# Mutating an antibody Fv against a DUF427 domain-containing protein

The target was a DUF427 domain-containing protein: MATKAIWNGATIAATDVYEVVEGNVYFPPTAIDMQYFKPSNTHTTCGWKGVASYYTIEVDGKVNKDAAWFYPTPKPAAANVKDYVAFWKGVKVEKGPAQAK

The starting Fv, with each chain numbered sequentially, was: VH: QVQLVQSGAEVKKPGASVKVSCKASGYTFTSDSITWVRQAPGQGLEWMGWINLNSGSPNYAQRLQGRVTMTTDTSTSTAYMELRSLRSDDTAVYYCARRGFIFRESSLRLGRPWGQGTLVTVSS VL: DIQMTQSPSSLSASVGDRVTITCRASQSVVIYLNWYQQKPGKAPKLLISAGTYLQSGVPSRFSGSGSGTDFTLTISSLQPDDFATYYCQQNYNGKWTFGQGTKLEIK

Modelled complex:
């Protein structure tokens, strides 16, 4: 079963392959259903990951501003999550079964 | 296996309307969308818009606003695209395609199926 | 709307050649650019999503690169089956815009 991100009744991302950094699940960009994502001008800076960019999520007319973030140009220590998308602000992340031992 | 099967070719006169159907099989519609794309003979691809299959909410390309209507019938898993006030430059192959994931194995299911295309010829 | 400009419009190449096709967006699409292959009489086939991610069943000689406004499709060693028209397509913000296409002819 895939790891999923769910908001307002929609699965907005689903993947079998992901990274975990500081407790946040990072979804590869191919796992994102872009129909639900809108650009945002919000940026924040993490000292070791670099500058985060944001998406706003919209499902069936309901808007969750800046509810997803990603690092398009991460610093070297965060290269493993380049362009991967993580979620907050009430987006439910349901992890699938553990990876095979 | 998910398939999109479109209605057959049509010949129309200028000023008429055409309604193309796109029937999905191999899954039940969920919060997914069908997009419509057309291609005039010898030309590139033109996005027309999409419709959410569950809510019935459409989004149309600006150039077609006012002339296009997209609808869905969830009981038959069928999407429809109607283009009105046809002109000769509306002659094209019209495609439907899935916009979103197949649930459960989205990263392992690689492809978003396209319909086979529907030729619409508008001749004066 | 985001406009997509492909270059070149057409090219001829021999089996074994390295082929490069470029796509420029009028504004940043981050990485959300797809590449399609279309053969005569057929629907387009998705080759690469999100700029670089090869679809299952697509030969490894195909690759994508770029981000922001400038994207490249590369075929590392052209094969006879690669004769087709190629389209880029942005999927940023949920609207689709296609490039005008690149027709690849094999000498």
């Amino acid at each position: 079963m895939a790891t999923k991100a769910i908001w307002n009744g929609a699965t907005i991302a689903a993947t079998d392959v992901y990274e975990v950094v500081e407790g946040n699940v990072y979804f590869p960009p191919t796992a994102i259903d872009m129909q639900y994502f809108k650009p945002s001008n919000t940026h924040t800076t993490c000292g070791w990951k670099g500058v985060a960019s944001y998406y706003t999520i919209e499902v069936d007319g309901k808007v969750n501003k800046d509810a997803a973030w990603f690092y398009p140009t991460p610093k070297p220590a965060a290269a493993n999550v380049k362009d991967y998308v993580a979620f907050w602000k009430g987006v439910k992340v349901e992890k699938g079964p553990a990876q095979a031992k | 296996q998910v398939q999109l099967v479109q209605s057959g070719a049509e010949v129309k006169k200028p000023g008429a309307s055409v309604k193309v159907s796109c029937k999905a099989s191999g899954y039940t519609f969920t919060s997914d969308s069908i997009t419509w794309v057309r291609q005039a003979p010898g030309q590139g691809l033109e996005w027309m818009g999409w419709i959410n299959l569950n809510s019935g909410s459409p989004n149309y390309a600006q150039r077609l606003q006012g002339r296009v209507t997209m609808t869905t019938d969830t009981s038959t898993s069928t999407a429809y695209m109607e283009l009105r006030s046809l002109r000769s430059d509306d002659t094209a192959v019209y495609y439907c395609a899935r916009r979103g994931f197949i649930f459960r194995e989205s990263s392992l299911r690689l492809g978003r199926p396209w319909g086979q295309g529907t030729l619409v010829t508008v001749s004066s | 709307d985001i406009q997509m400009t492909q270059s070149p419009s057409s090219l001829s190449a021999s089996v074994g050649d390295r082929v490069t096709i470029t796509c420029r967006a009028s504004q940043s699409v981050v990485i959300y650019l797809n590449w399609y292959q279309q053969k005569p009489g057929k629907a387009p086939k998705l080759l690469i999503s999100a700029g670089t991610y090869l679809q299952s069943g697509v030969p490894s000689r195909f690759s994508g690169s770029g981000s922001g406004t400038d994207f490249t499709l590369t075929i590392s060693s052209l094969q006879p089956d690669d004769f087709a028209t190629y389209y880029c397509q942005q999927n940023y913000n949920g609207k689709w815009t296609f490039g005008q296409g690149t027709k690849l002819e094999i000498k």

All structures and binding outcomes here were computed, and none was checked by experiment.

## Mutant 1

Proline in place of H:Ser57 was predicted to improve binding (H: and L: mark the antibody's heavy and light chains, and target residues have no prefix). The serine, in CDR-H2, had no stable partner, whereas the proline ring rested against Gly61, whose lack of a side chain allows a close approach.

The Fv also moved. H:Phe103 reached Ala13 and Asp33, H:Phe101 left Ala31 and Ile32, and L:Val30 traded Phe70 for Asp83, so the benefit may have come partly from the new placement. This mutant became the parent sequence.

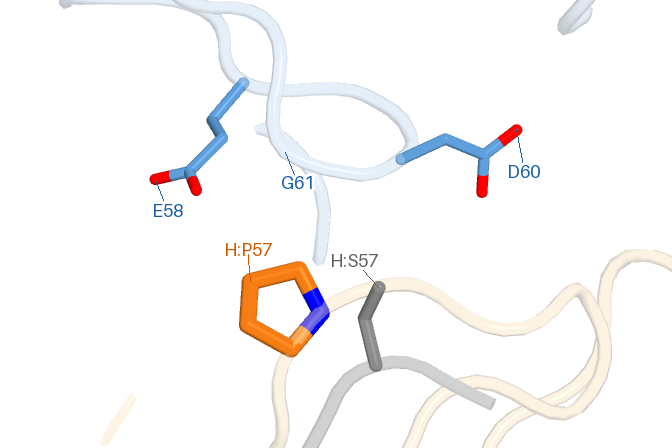
Proline (orange) in place of H:Ser57 (gray) near target Glu58, Asp60 and Gly61 (blue), with the old binder overlaid on the new pose. These views use one predicted model apiece and draw its polar contacts as dashes; only those that persist from model to model count as bonds in the text.

## Mutant 2

Alanine in place of H:Ser33, together with glycine in place of H:Asn52, was expected to reduce affinity sharply. The CDR-H2 asparagine had hydrogen-bonded to Gln35, and the CDR-H1 serine had grazed the same residue. Neither replacement had a polar side chain, and neither kept hold of the target. The Fv shifted and H:Phe103 lost Ala13. The missing hydrogen bond was a plausible cause, although the two mutations were not tested separately.

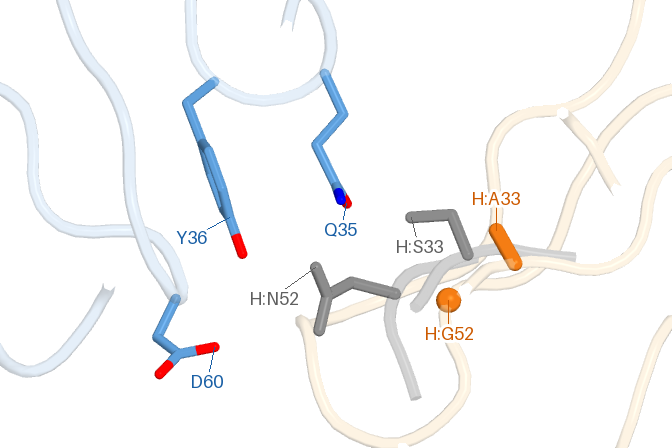
Glycine in place of H:Asn52 and alanine in place of H:Ser33, with target Gln35, Tyr36 and Asp60.

## Mutant 3

With aspartate in place of H:Ser31 and threonine in place of L:Val30, binding was predicted to be severely impaired. In the parent sequence, the CDR-H1 serine had brushed Gln35 and Tyr36, while the CDR-L1 valine lay against Asp83. The mutant could not be placed reliably on the target, which left it unclear whether the added charge or the more polar threonine mattered more.

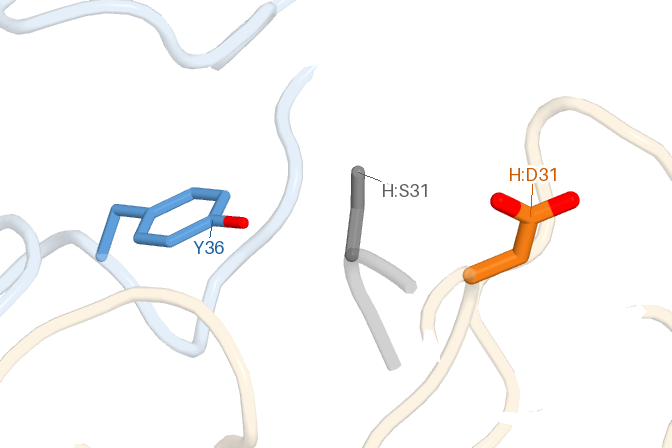
Aspartate in place of H:Ser31 near target Tyr36, with the mutant overlaid on the earlier pose.

## Mutant 4

Arginine in place of H:Pro57 and tyrosine in place of L:Asn91 were together expected to enhance affinity. The arginine lay against Asp60 instead of Gly61, bringing a positive charge to an acidic spot. In CDR-L3, the asparagine had only skimmed Met34, but the tyrosine packed against it, and aromatic rings generally pair well with methionine. Either mutation could have supplied the gain, and both were carried into the new parent sequence.

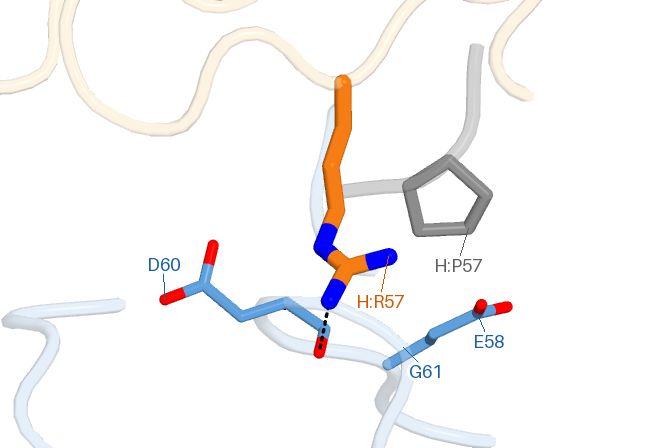
Arginine in place of H:Pro57, with target Glu58, Asp60 and Gly61.

## Mutant 5

Glutamine in place of H:Arg57, combined with arginine in place of L:Tyr32, was predicted to impair binding badly. The CDR-L1 tyrosine had hydrogen-bonded to the backbone of Pro29 and nestled among Pro29, Ile32 and Met34, a nonpolar patch probably ill suited to a charge. Glutamine also removed the positive charge beside Asp60. No trustworthy model of the complex emerged, so both explanations rested on the old contacts alone.

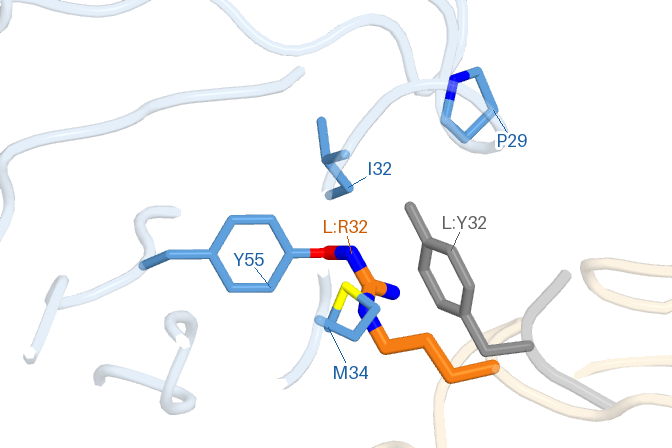
Arginine in place of L:Tyr32, with target Pro29, Ile32, Met34 and Tyr55.

## Mutant 6

Phenylalanine in place of H:Ser33 and leucine in place of H:Arg57 were expected to reduce affinity greatly. The serine's hydrogen bond to Gln35 in this parent sequence gave way to ring contacts with Gln35 and Tyr36. Leucine still touched Asp60, and H:Asn52 gained a hydrogen bond to that aspartate. Both positions thus stayed in contact, which suggested a chemical mismatch: nonpolar side chains now faced an amide and a carboxylate that they could not satisfy.

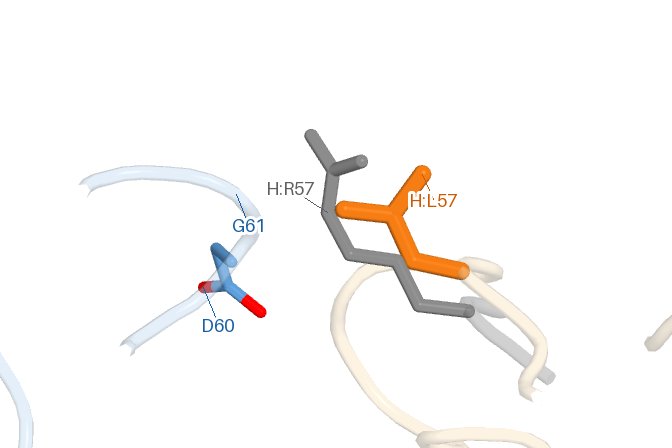
Leucine in place of H:Arg57, with target Asp60 and Gly61.

## Mutant 7

Lysine in place of L:Tyr32 was predicted to impair binding severely. No dependable pose was found for this single mutant. A flexible, charged chain presumably could not reproduce the tyrosine's fit against Pro29, Ile32 and Met34 along with its backbone hydrogen bond. Losing the tyrosine might therefore have been enough to explain mutant 5 too.

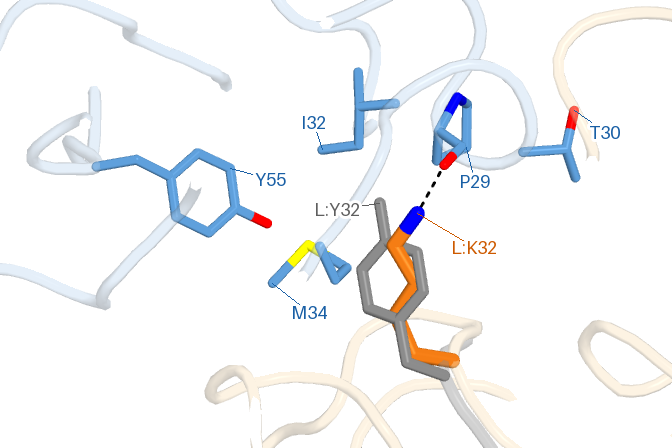
Lysine in place of L:Tyr32, with target Pro29, Thr30, Ile32, Met34 and Tyr55.

## Mutant 8

Phenylalanine in place of H:Arg104, along with serine in place of L:Asn93, was predicted to improve binding. The CDR-H3 arginine had made no lasting contact, whereas the phenylalanine spread over Ala2, Ala14, Thr15 and Asp16, short side chains that plausibly left room for a flat ring. In CDR-L3, the smaller serine kept only a trace of the asparagine's contact with Pro39. The new aromatic packing looked the likelier source of the gain, but no mutant isolated it. Both mutations joined the parent sequence.

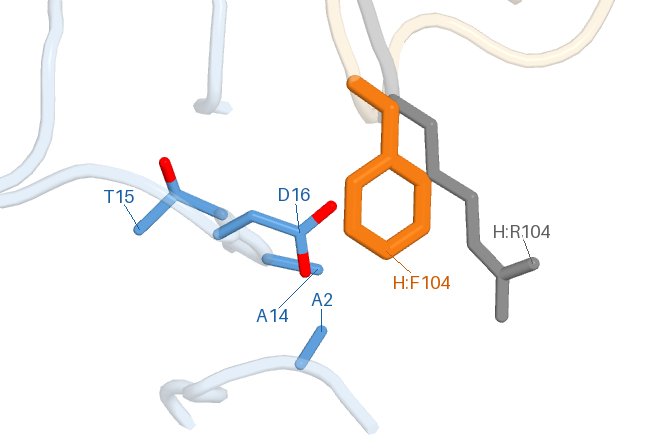
Phenylalanine in place of H:Arg104, with target Ala2, Ala14, Thr15 and Asp16.

## Mutant 9

Phenylalanine in place of H:Asp32 was expected to reduce affinity steeply. The CDR-H1 aspartate had no consistent target contact, and the ring only grazed Gln35. Yet the Fv moved, breaking the salt bridge from H:Arg99 to Asp33 and pulling H:Phe103 off Ile12 and Ala13. A new contact from L:Ile31 to Asp83 and a hydrogen bond from L:Tyr32 to Tyr55 did not compensate. The aspartate may have helped indirectly, by positioning the heavy-chain loops.

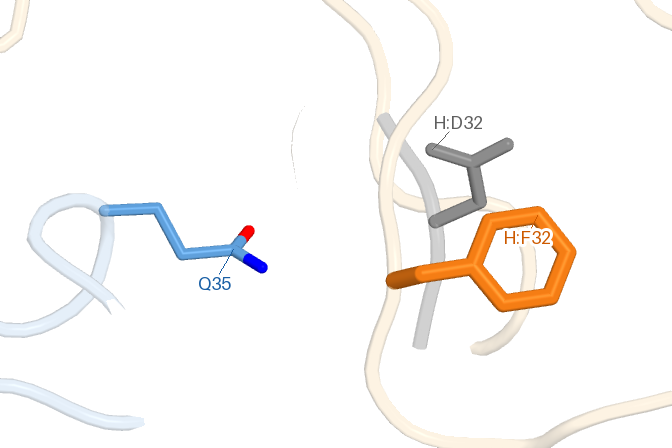
Phenylalanine in place of H:Asp32, with target Gln35.

## Mutant 10

On its own, threonine in place of L:Val30 was predicted to impair binding greatly. Valine had sat against Phe70 and Asp83, while threonine managed only a light touch on Tyr55. The two have nearly the same shape, so exchanging a methyl for a hydroxyl probably made that site less favorable. As the Fv shifted, L:Ile31 picked up Asp83, but H:Phe103 lost Ile12, Ala13 and Asp33. A small light-chain mutation had thus disturbed the heavy chain's contacts.

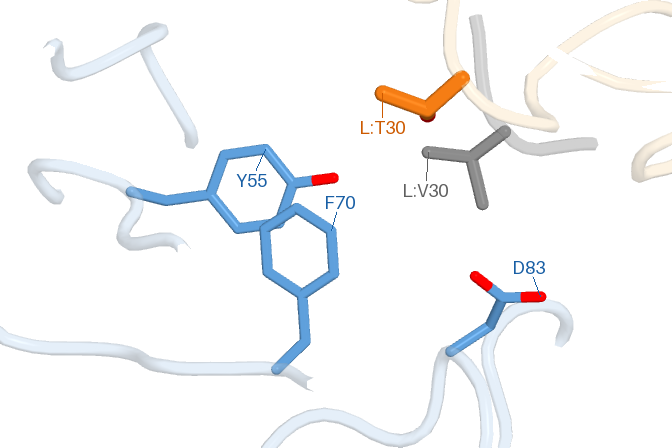
Threonine in place of L:Val30, with target Tyr55, Phe70 and Asp83.

## Mutant 11

With isoleucine in place of L:Tyr32, affinity was expected to be much reduced. As with arginine and lysine here, the binding mode was left uncertain. Isoleucine is nonpolar, so charge alone could not explain this position's sensitivity. All three replacements lacked the aromatic ring that met Pro29, Ile32 and Met34 and the hydroxyl suited to a backbone hydrogen bond, though which feature mattered more was unresolved.

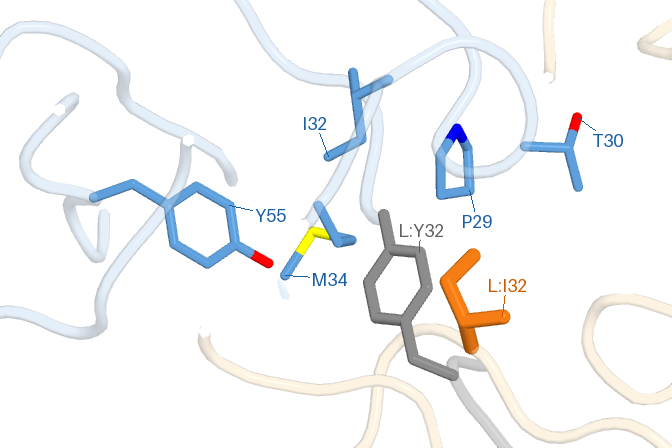
Isoleucine in place of L:Tyr32, with target Pro29, Thr30, Ile32, Met34 and Tyr55.

## Mutant 12

Aspartate in place of H:Ser31 and threonine in place of L:Val30, now made on the parent sequence from mutant 8, were again predicted to impair binding severely. Neither serine nor aspartate engaged the target, and threonine merely skimmed Tyr55 and Phe70. L:Ile31 gained Asp83 and L:Tyr53 gained Pro29, but H:Phe103 came away from Thr11, Ile12 and Ala13. The resemblance to mutant 10 suggested that threonine could account for much of the loss.

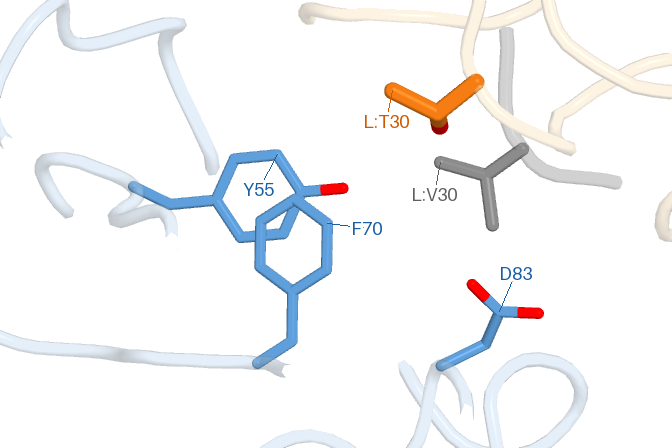
Threonine in place of L:Val30, shown beside target Tyr55, Phe70 and Asp83.

## Mutant 13

Pairing aspartate in place of H:Ser31 with phenylalanine in place of H:Asp32 was expected to reduce affinity heavily. Neither original residue had a regular target partner. The new aspartate formed a salt bridge with Lys4, while the phenylalanine remained unengaged. In the altered pose, H:Asn52 hydrogen-bonded to Tyr36 and H:Phe101 reached Thr11 and Ile12, but H:Phe103 gave up Ile12, Ala13 and Asp33. As in mutant 9, the new contacts apparently counted for less than those displaced.

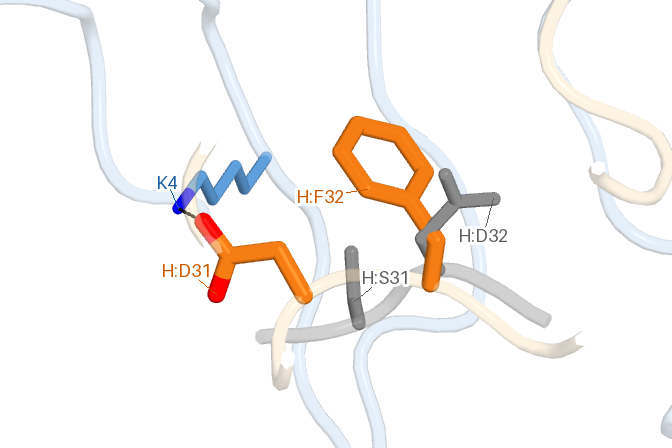
Aspartate in place of H:Ser31 and phenylalanine in place of H:Asp32 near target Lys4, with the old binder overlaid on the new pose.

## Mutant 14

Threonine in place of L:Val30 plus valine in place of L:Ile31 was predicted to impair binding by a wide margin. Threonine retained Phe70 but not Asp83, and the neighboring valine retained Pro29 while exchanging Thr30 for Asp83. L:Ala50 and L:Tyr53 also closed on Pro29. Despite that extra light-chain packing, H:Phe103 lost Thr11, Ile12 and Ala13, again hinting that the fit of CDR-L1 influenced how CDR-H3 met this strand.

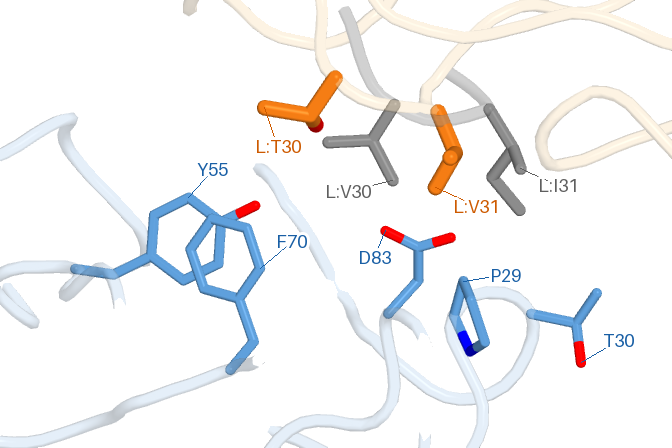
Valine in place of L:Ile31 and threonine in place of L:Val30, with target Pro29, Thr30, Tyr55, Phe70 and Asp83.

## Mutant 15

Glutamate in place of H:Ser33 and isoleucine in place of H:Leu108 were expected to reduce affinity sharply. Glutamate, like serine, scarcely reached Gln35. In CDR-H3, isoleucine lost the leucine's contact with Thr30, perhaps because it branches closer to the backbone. The Fv repositioned, gaining hydrogen bonds from the H:Ser31 backbone to Tyr36 and from H:Asn54 to Asp60. Meanwhile H:Arg57 left Asp60, and H:Phe104 left Ala2 and Thr15. Either mutation could have driven the move.

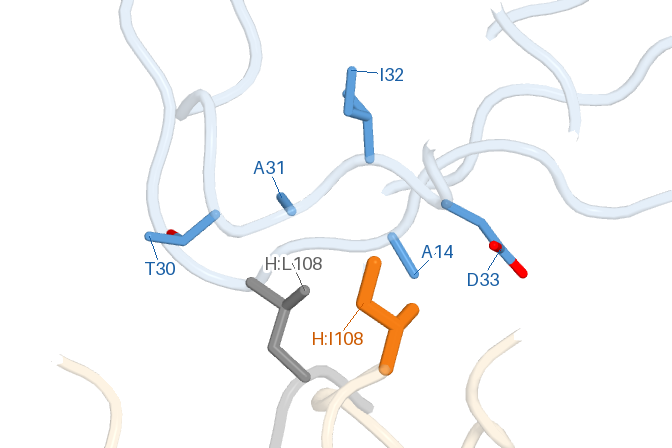
Isoleucine in place of H:Leu108 near target Ala14, Thr30, Ala31, Ile32 and Asp33, with the old binder overlaid on the new pose.

## The best design and what the predictions favored

Mutant 8 was the best overall and was predicted to bind far better than the starting Fv. It carried H:Arg57, H:Phe104, L:Tyr91 and L:Ser93: VH: QVQLVQSGAEVKKPGASVKVSCKASGYTFTSDSITWVRQAPGQGLEWMGWINLNSGRPNYAQRLQGRVTMTTDTSTSTAYMELRSLRSDDTAVYYCARRGFIFFESSLRLGRPWGQGTLVTVSS VL: DIQMTQSPSSLSASVGDRVTITCRASQSVVIYLNWYQQKPGKAPKLLISAGTYLQSGVPSRFSGSGSGTDFTLTISSLQPDDFATYYCQQYYSGKWTFGQGTKLEIK

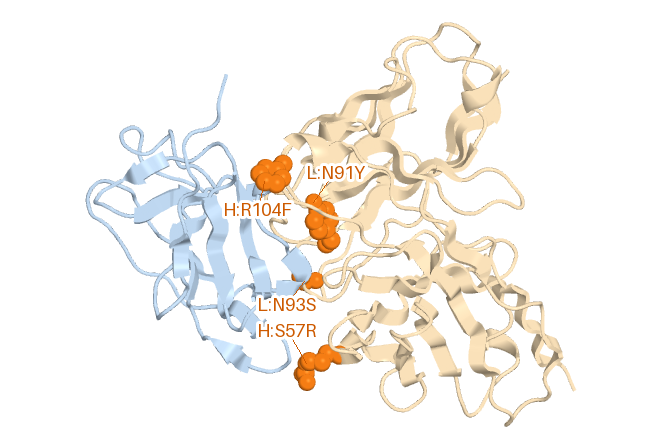
The final complex, with the target pale blue, the binder pale orange and the side chains that differ from the start as orange spheres.

On the light chain, the predictions favored aromatic residues around target Met34. The clearest case was L:Tyr32, which also hydrogen-bonded to the Pro29 backbone, with L:Tyr91 and L:Tyr92 alongside. They also favored the small, nonpolar L:Val30 against Phe70 and Asp83.

On the heavy chain, they favored the rings of H:Phe103 and H:Phe104 along the stretch from Thr11 to Asp16, with H:Leu108 at Thr30. Polar target residues had matching partners: H:Asn52 hydrogen-bonded to Gln35, H:Arg99 formed a salt bridge with Asp33, and H:Arg57 formed one with Glu58 while lying against Asp60.

Single mutants argued against lysine or isoleucine at L:Tyr32, threonine at L:Val30 and phenylalanine at H:Asp32. Double mutants argued, less directly, against removing the polar partners of Gln35 and Asp60. The predictions also repeatedly disfavored mutants that drew H:Phe103 off its strand, even when they added contacts elsewhere.